Designing a small binder for the KH domain of uS3c

An arginine on one of the target's strands marks this site, hydrogen-bonding to the backbone of the binder's tail beside a surface rich in isoleucine and leucine. The target is the KH type-2 domain of small ribosomal subunit protein uS3c from Rhodomonas salina. All structures and binding outcomes here come from computation, and none is measured.

Target: IRNYVKVNLSSAGISKVEIHRKSDQVELEIHTSRPGIIVGRSGSGIDTIKEDLRKIINKNNQIRINVTELK

Starting binder: SREIELEILREILGLLDRKEEKVKNDPGKAEFLAIVRVMKSIMENAREAVRTGNYEGLLESAVRKVRNAPGISPELKEHVIAMAIITITLVLAQ

In silico complex, binder last:
Amino acid sequence: IRNYVKVNLSSAGISKVEIHRKSDQVELEIHTSRPGIIVGRSGSGIDTIKEDLRKIINKNNQIRINVTELK
Amino acid sequence: SREIELEILREILGLLDRKEEKVKNDPGKAEFLAIVRVMKSIMENAREAVRTGNYEGLLESAVRKVRNAPGISPELKEHVIAMAIITITLVLAQ
């Protein structure tokens, strides 16, 4: 199992990204102090881009994204 | 695999090209256009990293590109950064 890609981007509010690859799915666990940034924001068109990108990526594997808030 | 990663990146860049073309002459969509253009630049870098096998600084460059992009509000830049990082990570996890 590939466990993670270390992401040290404190200025983006993301402290760690863990990747768990299983035979038929990829699970991404995101540790962030600002979960609202991950789940999106309507009104700017960015949600449309996120959705279209997810469609392309999910076409090749099942993808699950879990967001864990840091206190 | 590298072949799957490159195929996904080709599809992503094609999507972003189509989005750019639809709005490039619409002054009411200038912020959306700026987001699309910076995402294209980031995904082109990701494609080159996959082609060469050299991923050094890929995520840091993506953050820097969004932060330096004109035409995107500071609050929205954080959302674009998160989107870029998640997308690169998912592509490379294939």

The binder has four helices, with the first and fourth making most of the contact. Swaps are always in the binder, while residues with three-letter names are the target's unless called the binder's. Each step is compared with the reference, the best design so far, which begins as the starting binder.

Q: Are V80W and A82M, both in helix 4, predicted to help or hurt?

A: They hurt. Tryptophan reaches beyond Ile46 to Ile49 and Lys50, and methionine packs against Ile14, Ile30 and Ile38 where alanine made little contact. But the binder's Met83 loses Ile46, Ile49 and Leu53, so the added bulk may displace a useful neighbor. The reference stays.

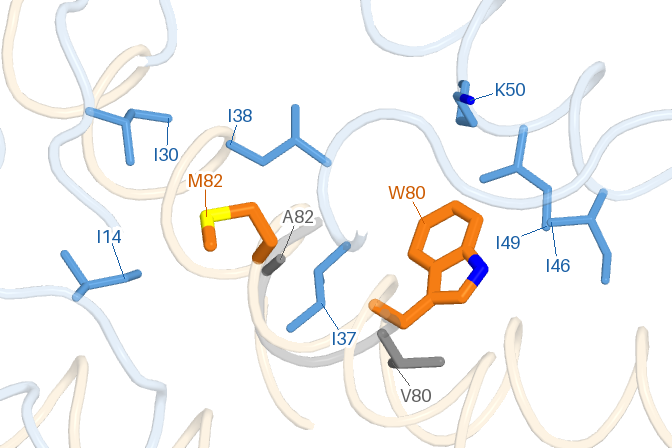
A82M and V80W near target Ile14, Ile38, Ile46 and Ile49, with old side chains gray, new ones orange and target residues blue. These views use one predicted model apiece and draw its polar contacts as dashes; the discussion ignores those that don't recur across predictions.

Q: Pick the word for predicted binding with I12L in helix 1, R67K in helix 3, and A82V and L90K in helix 4: stronger or weaker?

A: Neither; about equal. Leucine at 12 keeps Leu53 and Ile56, and valine settles against Ile37 and Ile38. Lysine at 67 lacks arginine's hydrogen bond to the Ser11 backbone, while lysine at 90 trades Leu28 for Ile65. Gains and losses may cancel, and nothing is kept.

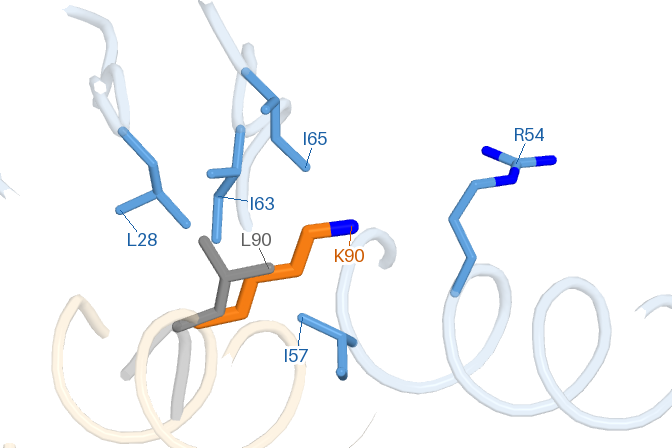
L90K with target Leu28, Arg54, Ile57, Ile63 and Ile65.

Q: With L15M and K19Y in helix 1 and E78P in helix 4, is the binder expected to hold on any differently?

A: Yes, it holds on better. Flexible methionine adds Leu53 to the contacts with Asp52 and Ile56. Tyrosine replaces a salt bridge to Asp52 with a hydrogen bond and rests on Thr48 instead of Ile49. Proline gives up a salt bridge to Arg34 and meets Ile37. Better packing may outweigh the lost charge pairs, though no single swap can be credited. All three enter the reference.

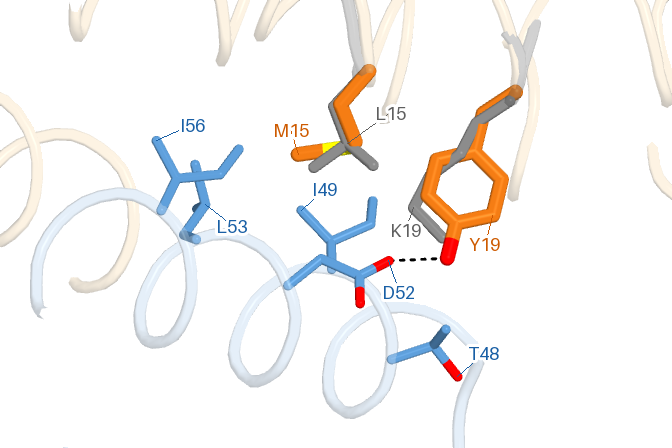
L15M and K19Y with target Thr48, Asp52, Leu53 and Ile56.

Q: Do E11F, F32Y, R67A and L76M, one in each helix in that order, help or hurt in the model?

A: They hurt. Phenylalanine at 11 keeps Ile56 but cannot pair with Lys59. Tyrosine at 32 keeps Ile49 and loses Gly45, alanine drops a faint contact with Ser11, and methionine only grazes Ile46, where leucine packed. The cost may be shared among these losses, and the reference stands.

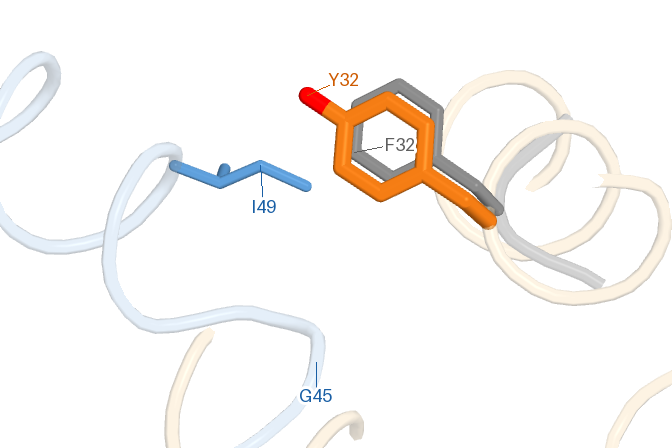
F32Y with target Gly45 and Ile49.

Q: Is predicted binding stronger or weaker with E11Y alone, in helix 1?

A: Weaker. Tyrosine still lies against Ile56, but its link to Lys59 is a hydrogen bond where glutamate made a salt bridge. Elsewhere, the binder's His79 loses Ser42. Either the missing charge or the bulky ring could be responsible. The swap is dropped.

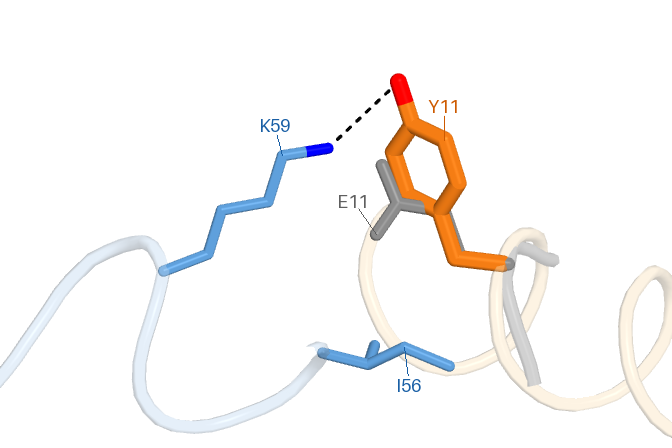
E11Y with target Ile56 and Lys59.

Q: If we swap in L59V in helix 3, with I81V and I85V in helix 4, does the modelled hold change?

A: Not really; same as before. Valine at 59 leaves Val7 and only brushes Leu9, valine at 81 loosens from Ala12, and valine at 85 keeps Leu9. The binder's Ile4 gains Asn60. This edge seems to tolerate smaller side chains, but the reference is unchanged.

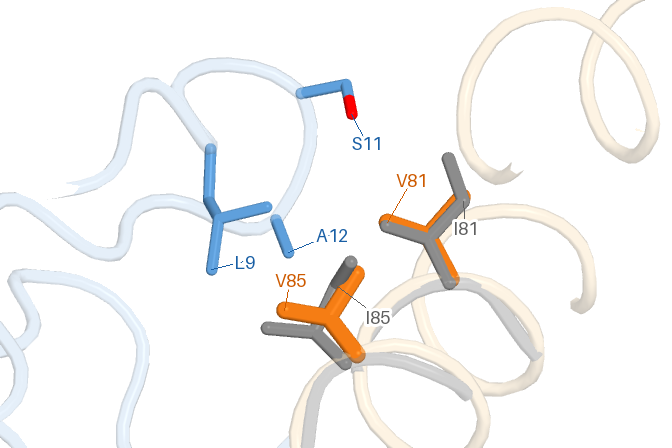
I81V and I85V with target Leu9, Ser11 and Ala12.

Q: Is E11Q, in helix 1, predicted to help or hurt?

A: Neither. Glutamine keeps Ile56 and hydrogen-bonds to Lys59. Like tyrosine it lacks the charge, but it matches glutamate's size, which suggests that shape matters more here than the salt bridge. The reference keeps glutamate.

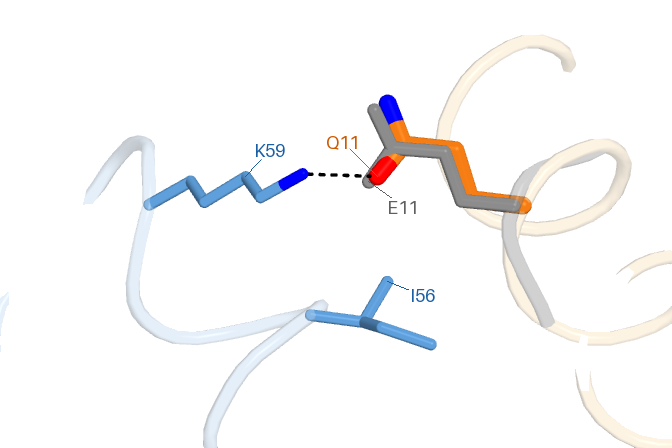
E11Q with target Ile56 and Lys59.

Q: Choose the word for expected binding with F32Y in helix 2, R67L in helix 3, and P78G and I86F in helix 4: stronger or weaker?

A: Much weaker. Tyrosine again loses Gly45, leucine finds no steady partner, and glycine nearly lets go of Ile37. Phenylalanine at 86 keeps Ile30 and Ile38 but loses Leu28. A ring may fit that hydrophobic patch poorly, and glycine may loosen the helix, but this step cannot separate the causes. None is kept.

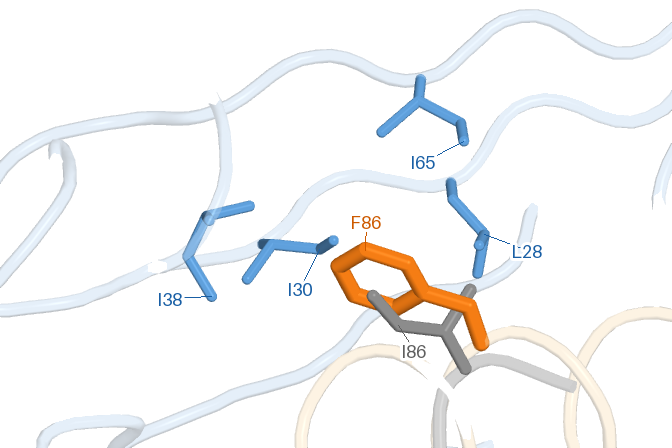
I86F with target Leu28, Ile30, Ile38 and Ile65.

Q: With V63R and R67K in helix 3 and I86L in helix 4, does the predicted hold change?

A: Yes, it loses hold. Arginine trades packing on Leu9 for a hydrogen bond to Ser11, and lysine makes no lasting contact. Leucine at 86 loses Leu28, just as phenylalanine did, hinting that isoleucine's branching suits this spot. The reference stays.

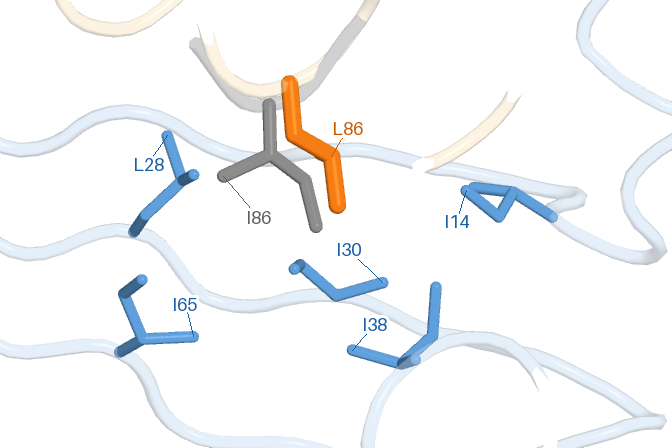
I86L with target Leu28, Ile30 and Ile38.

Q: Do I8F, E11Q and Y19V in helix 1, with P78A in helix 4, help or hurt the prediction?

A: They hurt. Phenylalanine packs more fully on Ile56 and Ile57, and alanine keeps Ile37. Glutamine keeps Ile56 but this time misses Lys59. Short, nonpolar valine loses both Thr48 and the hydrogen bond to Asp52, making it a plausible but unproven cause. All four are set aside.

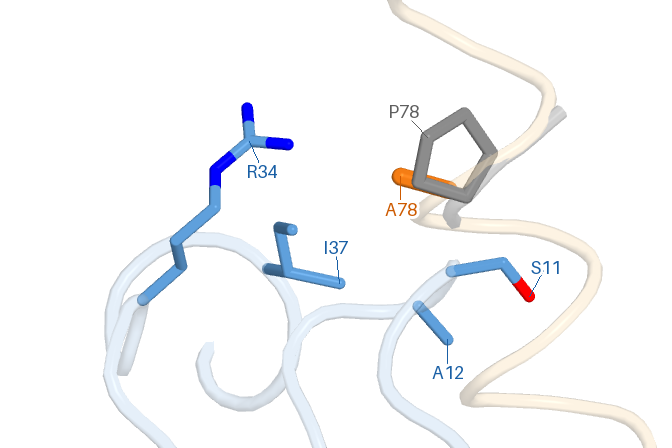
P78A with target Ser11, Ala12, Arg34 and Ile37.

Q: Is computed binding stronger or weaker with R67Y, in helix 3?

A: Neither; about equal. The ring rests on Ser11, which arginine only skimmed, and the binder's His79 gains a hydrogen bond to Ser42. Meanwhile the binder's Pro78 and Val80 lose Ile37 and Ile46. The exchange appears even, and arginine stays.

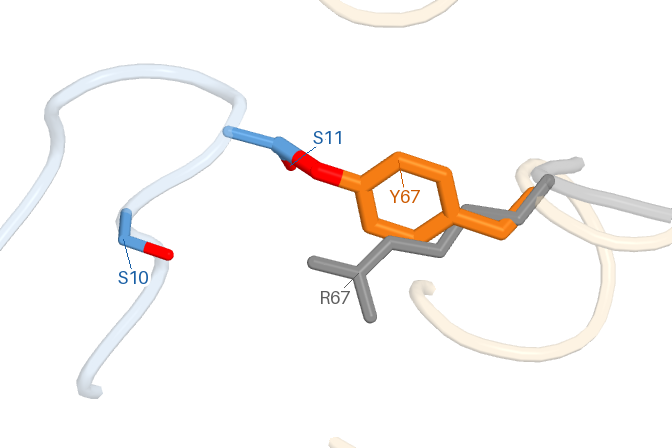
R67Y with target Ser10 and Ser11.

Q: If we swap in T89S, in helix 4, is the binder predicted to hold on any differently?

A: Yes, it holds on better. Serine, a methyl group smaller, keeps Leu28 and loses Ile19. The binder's Ala93 gains Val26 and its His79 bonds to Ser42, while its Val80 loses Ile46. These contacts do not fully explain the gain; perhaps a smaller residue lets the helix sit more easily against the strands. T89S joins the reference.

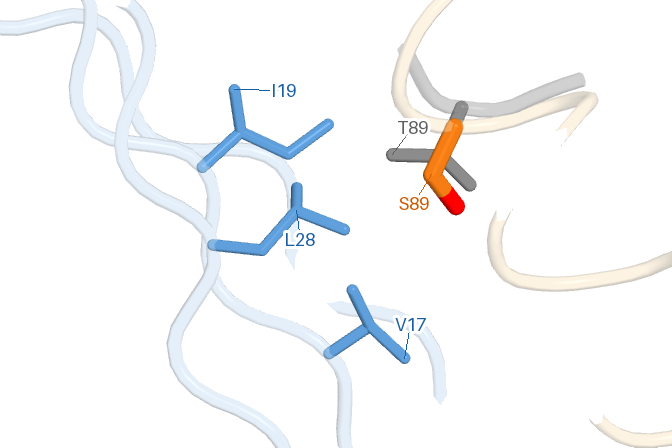
T89S with target Val17, Ile19 and Leu28.

Q: Do I8V in helix 1 and L90D in helix 4 help or hurt in the model?

A: They help. Position 8 stays only lightly in touch with Ile56, Ile57 and Asn60. Aspartate gives up leucine's contacts with Leu28 and Ile63, keeps Ile57 and forms a salt bridge with Arg54. The binder's Ile85 and Ser89 also gain Ile14 and Val17. The charge pair is the likeliest reason, though it is not tested alone. Both swaps carry forward.

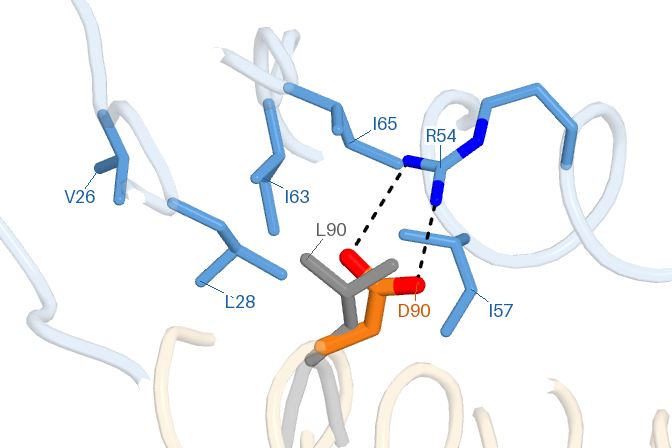
L90D with target Leu28, Arg54, Ile57 and Ile63.

Q: Which word fits predicted binding with M15V in helix 1 and M83L in helix 4: stronger or weaker?

A: Weaker. Valine keeps Ile56 but falls short of Asp52 and Leu53. Leucine keeps Ile49 and Lys50 but loses Ile46 and Leu53. The binder's Thr87 also leaves Leu53, so uncovering that hydrophobic residue may be the cost. The reference stands.

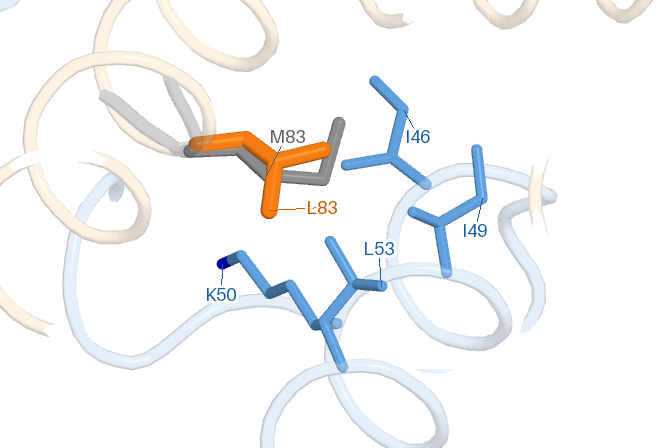
M83L with target Ile46, Ile49, Lys50 and Leu53.

Q: With L59I in helix 3 and L76K, I81Q and M83L in helix 4, does the expected hold change?

A: Yes, it holds on better. Isoleucine keeps Val5 and Val7. Lysine leaves Ile46, keeps Ser44 and hydrogen-bonds to the Ser42 backbone. Glutamine trades packing on Ala12 for hydrogen bonds to Ser10 and Ser11. Leucine at 83 now retains Leu53, with the binder's Met15 still present. Polar side chains seem to suit these serine-rich loops, though the credit belongs to the group. All four enter the reference.

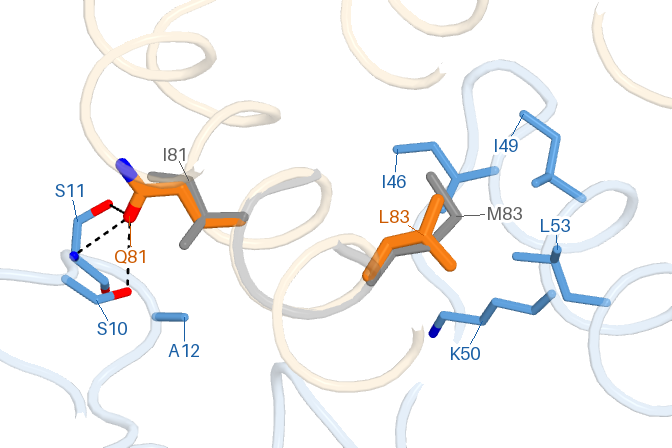
M83L and I81Q with target Ser10, Ser11, Ile49, Lys50 and Leu53.

Q: Are I59L in helix 3 and S89L in helix 4 predicted to help or hurt?

A: They hurt. Leucine at 59 loosens from Val5 and Val7, while leucine at 89 keeps Val17 and trades Leu28 for Val5. Hydrogen bonds from the binder's Arg67, His79 and Gln81 to Leu9, Ser42 and Ser10, respectively, disappear. This fits the idea that 89 has little room to spare. Neither swap is kept.

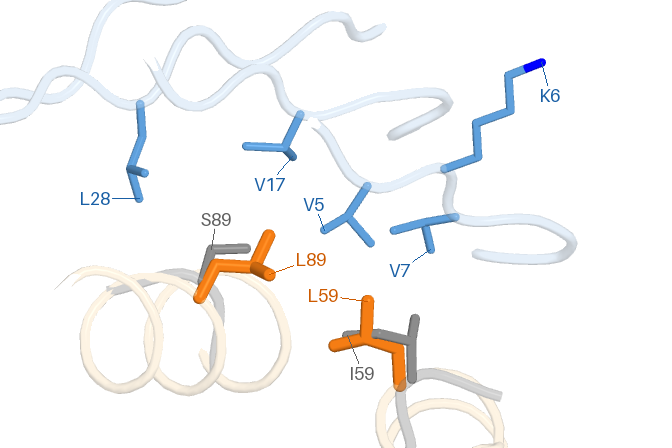
S89L and I59L with target Val5, Val7, Val17 and Leu28.

Q: Is modelled binding stronger or weaker with Y55Q in a loop, R67Q in helix 3, and A82G and A93D in helix 4?

A: Much weaker, and the binder shifts on the target. Glutamine at 55 loses Arg2, glutamine at 67 loses the hydrogen bond to the Leu9 backbone, and glycine makes only glancing contacts. Aspartate pairs with Arg2 but abandons alanine's packing on Ile19 and its backbone bond to Arg21. With the whole pose moved, blame is hard to assign. The reference stays.

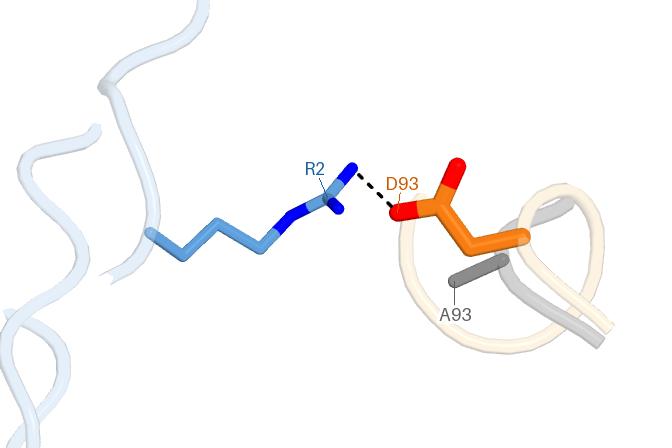
A93D with target Arg2, the old binder laid onto the new pose.

The best design overall carries I8V, L15M, K19Y, L59I, L76K, E78P, I81Q, M83L, T89S and L90D. It is predicted to bind far better than the starting binder, with a confidently modelled interface.

Final binder: SREIELEVLREILGMLDRYEEKVKNDPGKAEFLAIVRVMKSIMENAREAVRTGNYEGLIESAVRKVRNAPGISPEKKPHVQALAIITISDVLAQ

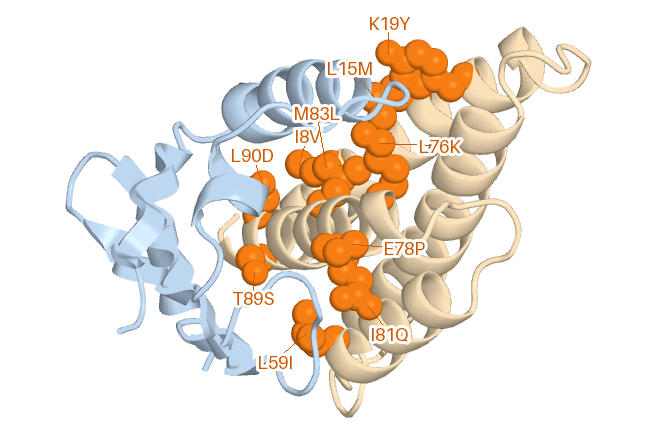
The whole final complex, with the target pale blue, the binder pale orange and side chains that differ from the start as orange spheres.

For this target, the predictions favor a hydrophobic center of modest bulk. The binder's Ile12, Met15, Phe32 and Leu83 cover the helical patch around target Ile49, Leu53 and Ile56, its Ile86 meets Ile30 and Ile38, and its Ile59 meets Val5 and Val7. Small residues are favored toward the end of helix 4: serine at 89, the only gain traced to a single swap, and alanine at 93, whose backbone bonds to Arg21.

Around the rim, the predictions favor matched polar partners: glutamate or glutamine at 11 for target Lys59, tyrosine at 19 for Asp52, lysine at 76 and glutamine at 81 for the serine loops, and aspartate at 90 for Arg54. They disfavor an aromatic ring at 11. Less certainly, since these swaps come in groups, they disfavor bulky residues at 80, 82 and 89, glycine in helix 4, valine at 15 or 19, and replacing the binder's Phe32 or Ile86.